# Side-chain changes in a nanobody designed against an integrase

The target was an integrase from Actinomycetes, or possibly one domain of it. The site spanned helices, strands and loops, mixing charged side chains with aromatic and aliphatic ones.

Target sequence: MRRDIAAAGSAAVAKNGYVTAIDVLLGAGWVRPEKVEDWRRGRAPYLEQVIVASLPKIGAAMRVFRSWAESTGLRPSETVYVSWTRDRRQLRFSKPGDPNIERAYRTLIVE

The binder was a nanobody (VHH), whose three variable loops are called CDR1, CDR2 and CDR3.

Starting sequence: EVQLVESGGGLVQAGGSLRLSCVASGISIRYHPVAWYRQPPGNERDWVATIDSSLISYADSVKGRFTVSRDNAKNTLYLQMNSLEPEDTATYYCWDDILKIWGQGTLVTVSS

Predicted complex (target, then binder):
Amino acid sequence: MRRDIAAAGSAAVAKNGYVTAIDVLLGAGWVRPEKVEDWRRGRAPYLEQVIVASLPKIGAAMRVFRSWAESTGLRPSETVYVSWTRDRRQLRFSKPGDPNIERAYRTLIVE
Amino acid sequence: EVQLVESGGGLVQAGGSLRLSCVASGISIRYHPVAWYRQPPGNERDWVATIDSSLISYADSVKGRFTVSRDNAKNTLYLQMNSLEPEDTATYYCWDDILKIWGQGTLVTVSS
């Protein structure tokens, strides 16, 4: 897990100039791109509903991602995910919508 | 000093084509999630298309007619609009999801 997340994170930063939690989930193969689009279009109530991994496993991956990001010296930034719809609703990541969990998902690592 | 500037709008006959540009200055948007929106006269701003490192997606009303692309060397986002209809008449804006900024817009008018 740690080695794979560090590799995915480094590759994403080199290619894109940033990396998101969603990039990590895609790179791990725990969510398909078309399911991310479904969520972005407002067709799923929260992202974790379409992730193919247990919540404890997702939580572990998120902690490893945060630890890796801290080790890089790159900076965290916070963004908003809005639906790709007319009303641009703020999208939810977790079933309970816990503010700390939601903020963790909205945090990206920027060069 | 960081800005997005749209251009390429104008008057076109139905069935015609236009190519819009959105040039970023003051910072590179090479790998930013960026999008086109449009605001028809008297209406709210609607999502048109997004290009993200992971996804390219279009609103159903423009799918098959519009193509979003970017040229990283020119720090520019494009919208190729084909088979234009009067309902495509709007001010078109680009949006950068990282910078949280809009351009000033470019007006597209499609006459029947």

Residues are numbered sequentially along each chain, without an antibody numbering scheme. All structures and all shifts in binding were computed, and none was measured. Each mutant was compared with the parent sequence, meaning the best design up to that point, and every change refers to the binder.

## 1. D52N+S54F

D52N+S54F gave a much lower predicted affinity. In CDR2, D52 had formed a salt bridge with the target's R40, and S54 a hydrogen bond with its D23. Asparagine lacks the charge and phenylalanine the hydroxyl for these pairings. The mutant could not be placed reliably, and either change may have been responsible.

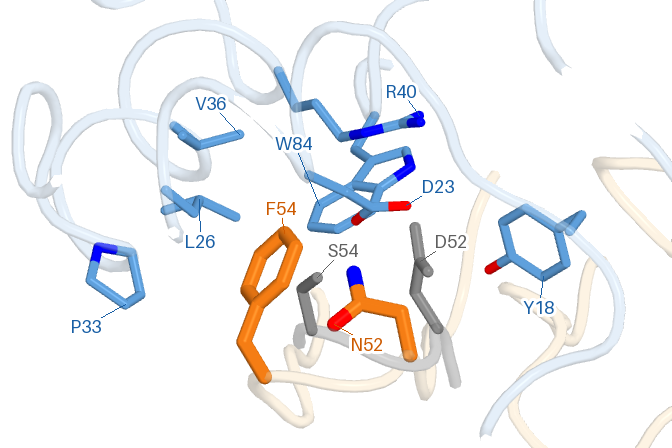
D52N+S54F near target Y18, D23 and R40, with old side chains in gray, new ones in orange and target residues in blue. Throughout, dashed lines are the polar contacts of just the one model drawn; the description keeps to bonds found in a majority of the models.

## 2. L55S

With L55S, predicted affinity fell sharply. The CDR2 leucine had rested against P33 and V36 of the target, while the serine mutant had no dependable binding geometry. A small polar side chain probably could not cover this nonpolar patch.

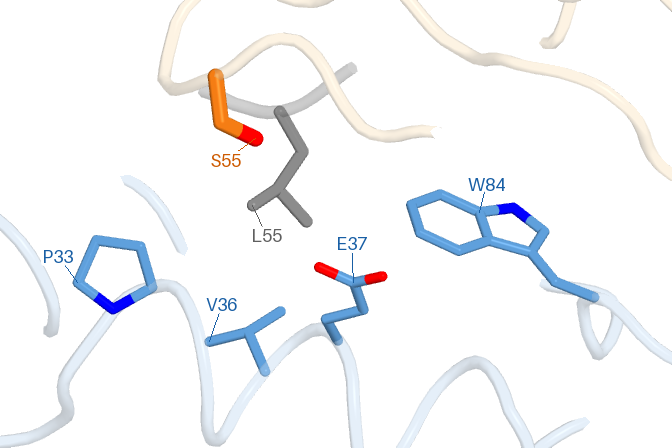
L55S beside target P33, V36, E37 and W84.

## 3. S57T

Predicted affinity was lower for S57T. S57, in CDR2, had hydrogen-bonded to target E37 and lain against both E37 and W84. Threonine keeps the hydroxyl but adds a methyl branch close to the backbone. That may have been too much for the space, though the mutant's placement was too uncertain to show it.

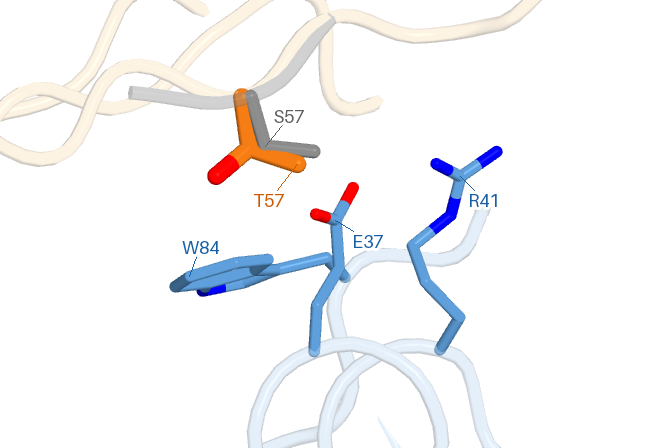
S57T laid onto the parent's pose, with target E37, R41 and W84.

## 4. I98L

I98L made predicted affinity much higher, and this mutant became the parent sequence. In CDR3, isoleucine had only grazed target L108, whereas leucine settled against target Y18. The two are isomers, so shape probably mattered: leucine branches farther from the backbone.

Framework Y37 also gained a hydrogen bond to target R88. Meanwhile the binder's Y31 stopped packing against Y18, and the links from its D52 and S54 to target R40 and D23 disappeared. A design can therefore improve in the model while giving up attractive-looking contacts.

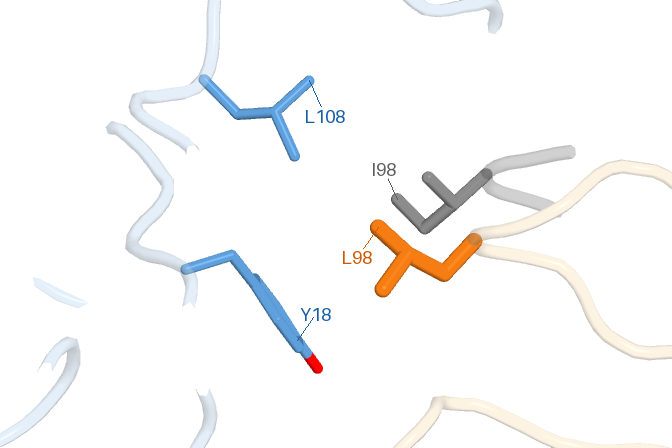
I98L with target Y18 and L108.

## 5. L55Y

L55Y lowered predicted affinity greatly. In the new parent, L55 nestled among target P33, V36, E37 and W84, and with tyrosine no trustworthy complex emerged. Since serine had also fared badly, the spot seemed to suit a medium-sized aliphatic group better than a small polar one or a long ring.

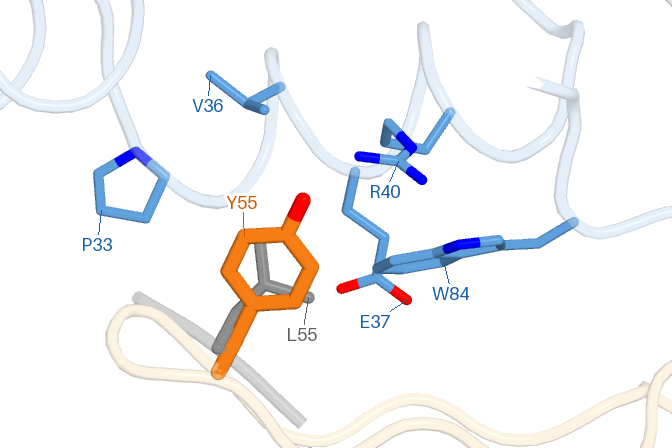
L55Y among target P33, V36, E37, R40 and W84.

## 6. S54M+S57W

The pair S54M+S57W had far lower predicted affinity. Position 54 made only glancing contact before and after. W57 lay against target W84 but lacked serine's hydrogen bond to target E37, and the binder shifted.

The binder's D52 regained its salt bridge to target R40, and its Y31 and S53 met target Y18, but Y31 lost its backbone hydrogen bond to that residue. Tryptophan's bulk may have forced the move, although methionine's part was not isolated.

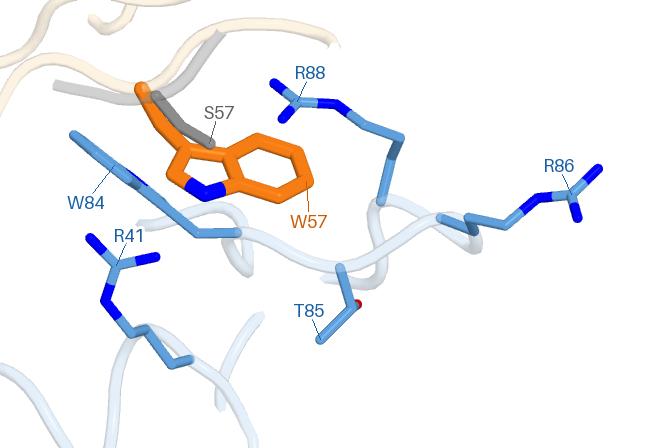
S57W with target R41, W84, T85, R86 and R88, the old binder laid onto the new pose.

## 7. P33L+S53T

A large drop in predicted affinity followed P33L+S53T. The binder's own P33, in CDR1, had leaned on target Y18, while S53 in CDR2 had skimmed target N16, Y18 and D23. The mutant's position was unresolved. Losing proline's rigidity or adding bulk near Y18 could each have hurt.

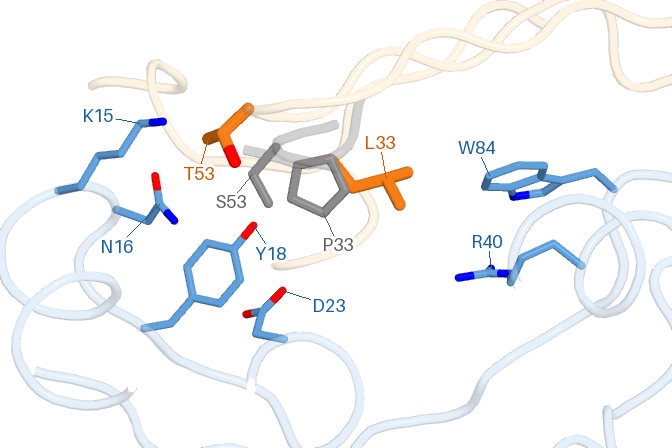
P33L+S53T laid onto the parent's pose, near target N16, Y18 and D23.

## 8. I56P

For I56P, predicted affinity was much lower. I56 had hardly met target E37, so lost contact does little to explain the result or the mutant's uncertain placement. Proline restricts the backbone and removes its amide hydrogen, which may have distorted CDR2 right beside L55.

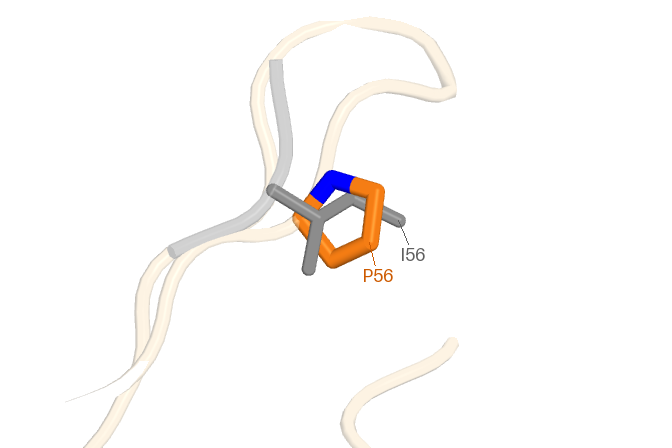
I56P laid onto the parent's pose, with no target residue close enough to be drawn.

## 9. L55Y+A59P

L55Y+A59P left predicted affinity far below the parent's, with no reliable docking. It again removed leucine from the patch around target V36 and W84, and also replaced a CDR2 alanine that just brushed target R41. L55Y had done badly alone, so this showed only that proline did not rescue it.

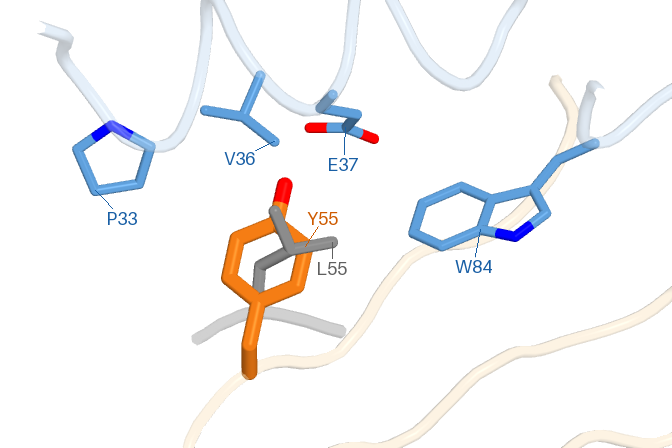
L55Y laid onto the parent's pose, with target P33, V36, E37 and W84.

## 10. L98A

Shortening the CDR3 side chain with L98A made predicted affinity much lower. Alanine lost leucine's contact with target Y18 and only just reached target T79, suggesting that a methyl group was too short to engage this surface.

The binder's Y37 also lost its hydrogen bond to target R88. Its Y31 returned to target Y18 and its D52 to target R40, but these gains evidently did not compensate.

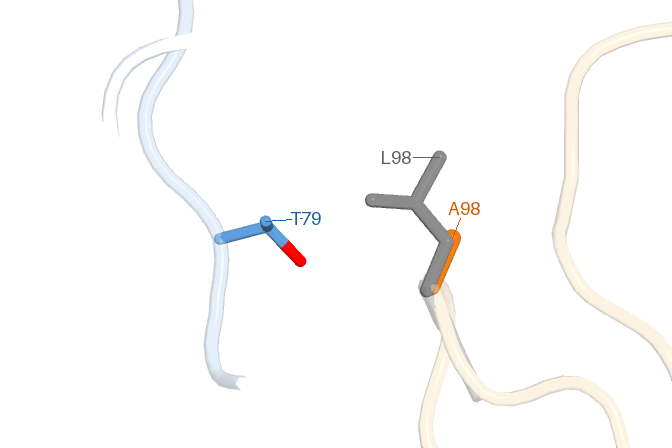
L98A with target T79, the old binder laid onto the new pose.

## 11. S54R+S57K

Predicted affinity dropped steeply with S54R+S57K. The binder took a different pose, in which R54 hydrogen-bonded to the backbone of target A14 and K15 and lay along N16 and G17. K57 found no lasting partner, where serine had engaged target E37 and W84. Long, positive side chains may have been awkward so near the target's R40 and R41.

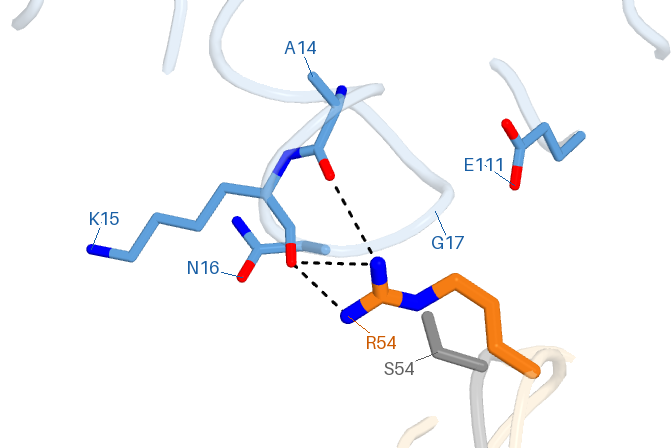
S54R with target A14, K15, N16 and G17, the old binder laid onto the new pose.

## 12. Y58W+D97E

Y58W+D97E came out much lower in predicted affinity. Y58, in CDR2, had made a backbone hydrogen bond to target R41, but W58 held no consistent contact. In CDR3, D97 had been at the fringe of target R40, while E97 lay against target V80 and V82.

These contacts belonged to a different pose. Both changes enlarged a side chain, and either might have disfavored the earlier arrangement.

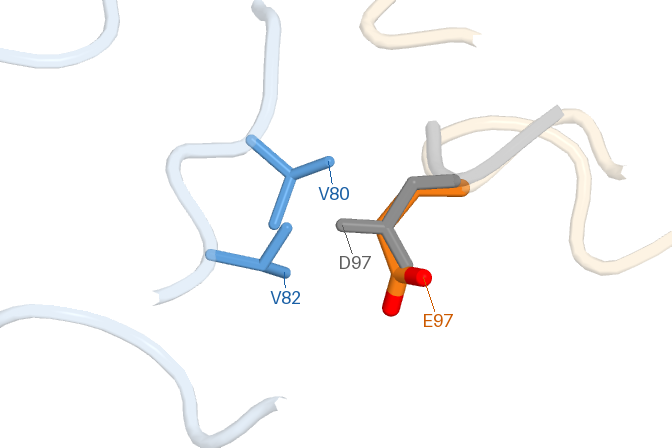
D97E with target V80 and V82, the old binder laid onto the new pose.

## 13. T50P+L55D

With T50P+L55D, predicted affinity was far lower and no convincing complex was found. Both CDR2 residues had touched target W84. Aspartate would put a negative charge on leucine's largely nonpolar patch, close to target E37, while proline could strain the backbone. Their effects could not be separated.

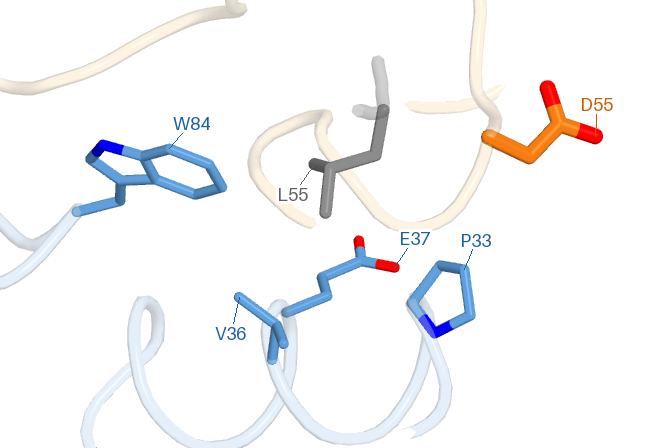
L55D laid onto the parent's pose, with target P33, V36, E37 and W84.

## 14. Y58F+L98N

Y58F+L98N gave a higher predicted affinity, and both changes entered the parent sequence. F58 kept the backbone hydrogen bond to target R41, which needs no tyrosine hydroxyl. N98 exchanged leucine's contact with target Y18 for hydrogen bonds to target T79 and the backbone of V80.

In CDR1, Y31 now lay against target Y18 and V110, giving up K15, N16 and its backbone bond to Y18, while R30 bonded to the backbone of target N16. Asparagine, close to leucine in size and branching, plausibly offered similar reach with a polar tip, though neither change was tested alone.

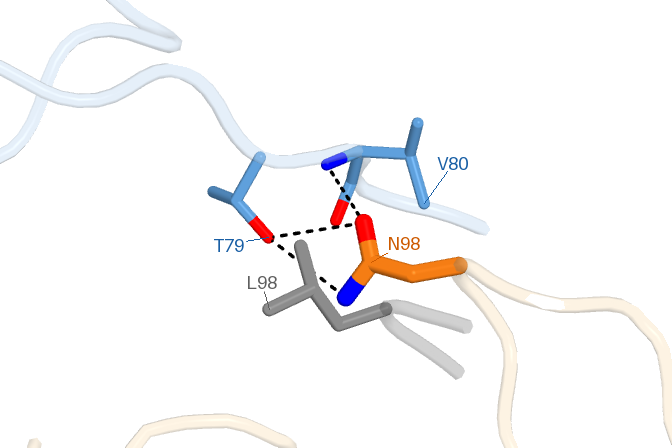
L98N with target T79 and V80, the old binder laid onto the new pose.

## 15. Y31I+S57G

Predicted affinity was higher with Y31I+S57G, which became the parent sequence. I31 kept the contacts with target Y18 and V110, so an aromatic ring seemed unnecessary there. G57 gave up serine's hydrogen bond to target E37 and only brushed target W84, while framework K63 gained a salt bridge to E37.

The binder's R30 lost its bond to target N16, and its D60 lost a salt bridge to target R43. Glycine may have relieved crowding, consistent with the larger residues tried at 57, but isoleucine could also have supplied the gain.

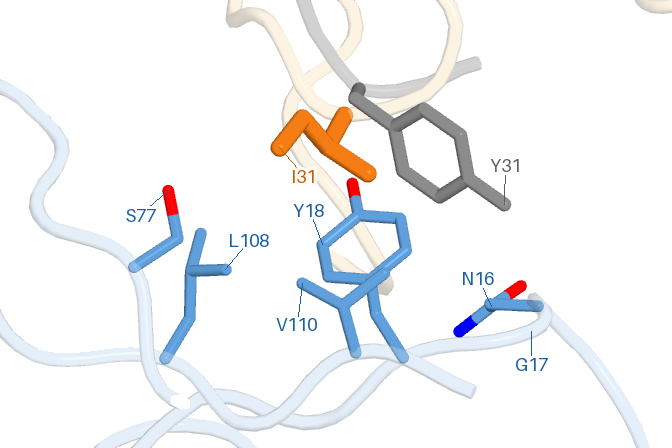
Y31I with target N16, G17, Y18 and V110.

## 16. G57R

G57R brought predicted affinity far lower. Glycine had made only faint contact with target W84, and the arginine mutant could not be positioned with confidence. Arginine might in principle have paired with target E37, but its bulk, or its charge near target R41, probably outweighed that opportunity.

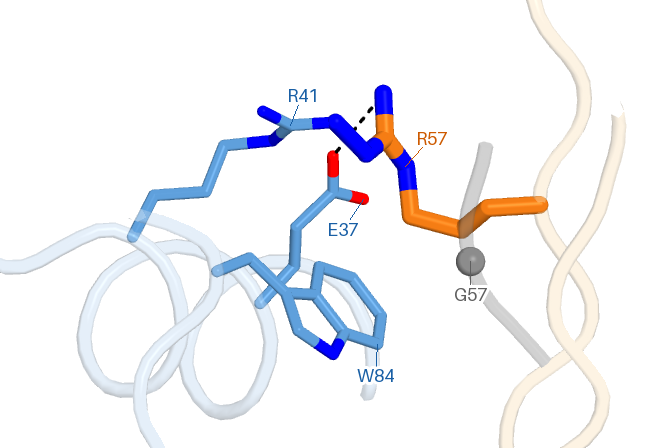
G57R beside target E37, R41 and W84.

## 17. D52S+G57R

D52S+G57R also had much lower predicted affinity and no well-defined pose. Serine removed the charge that paired D52 with target R40, and arginine again replaced the glycine beside target W84. Because G57R alone had caused a large fall, the cost of D52S remained unknown.

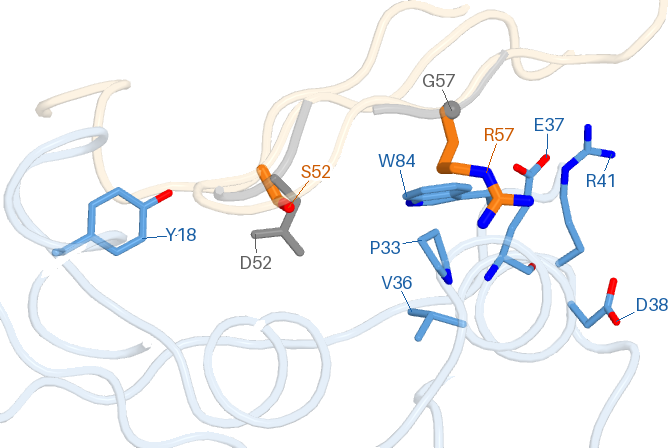
D52S+G57R laid onto the parent's pose, near target Y18, E37, R41 and W84.

## The final design and the target's preferences

The best design was mutant 15, which differed from the start by Y31I+S57G+Y58F+I98N. Its predicted affinity was much higher than the starting design's, and its interface was modelled with confidence.

Final sequence: EVQLVESGGGLVQAGGSLRLSCVASGISIRIHPVAWYRQPPGNERDWVATIDSSLIGFADSVKGRFTVSRDNAKNTLYLQMNSLEPEDTATYYCWDDNLKIWGQGTLVTVSS

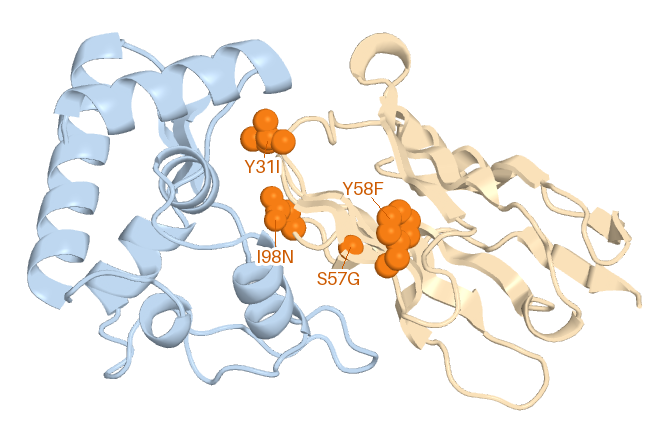
The whole final complex, with the target in pale blue, the binder in pale orange and side chains that differ from the start as orange spheres.

In the final model, the binder's W47, T50 and L55 gathered around target W84, and its I31 covered target Y18 and V110. Acidic binder residues met target arginines: D52 paired with R40, D60 with R41, and E44 and D46 with R86. The binder's Y37, W95 and W102 lay against target R88. Most of these positions were never varied, and the D52 bridge came and went without tracking the outcome.

The predictions favored leucine at binder position 55, against target V36 and W84, and a very small residue at 57. At 98 they favored a side chain of leucine's size and shape, either leucine itself or, alongside F58, an asparagine bonding to target T79 and V80. Position 31 accommodated isoleucine or tyrosine, and position 58 phenylalanine or tyrosine.

They disfavored serine or tyrosine at 55, anything larger than serine at 57, alanine at 98 and proline at 56. Other CDR2 prolines, aspartate at 55 and large residues at 54 appeared only in paired changes, but all of those mutants had much lower predicted affinity, so they too looked best avoided.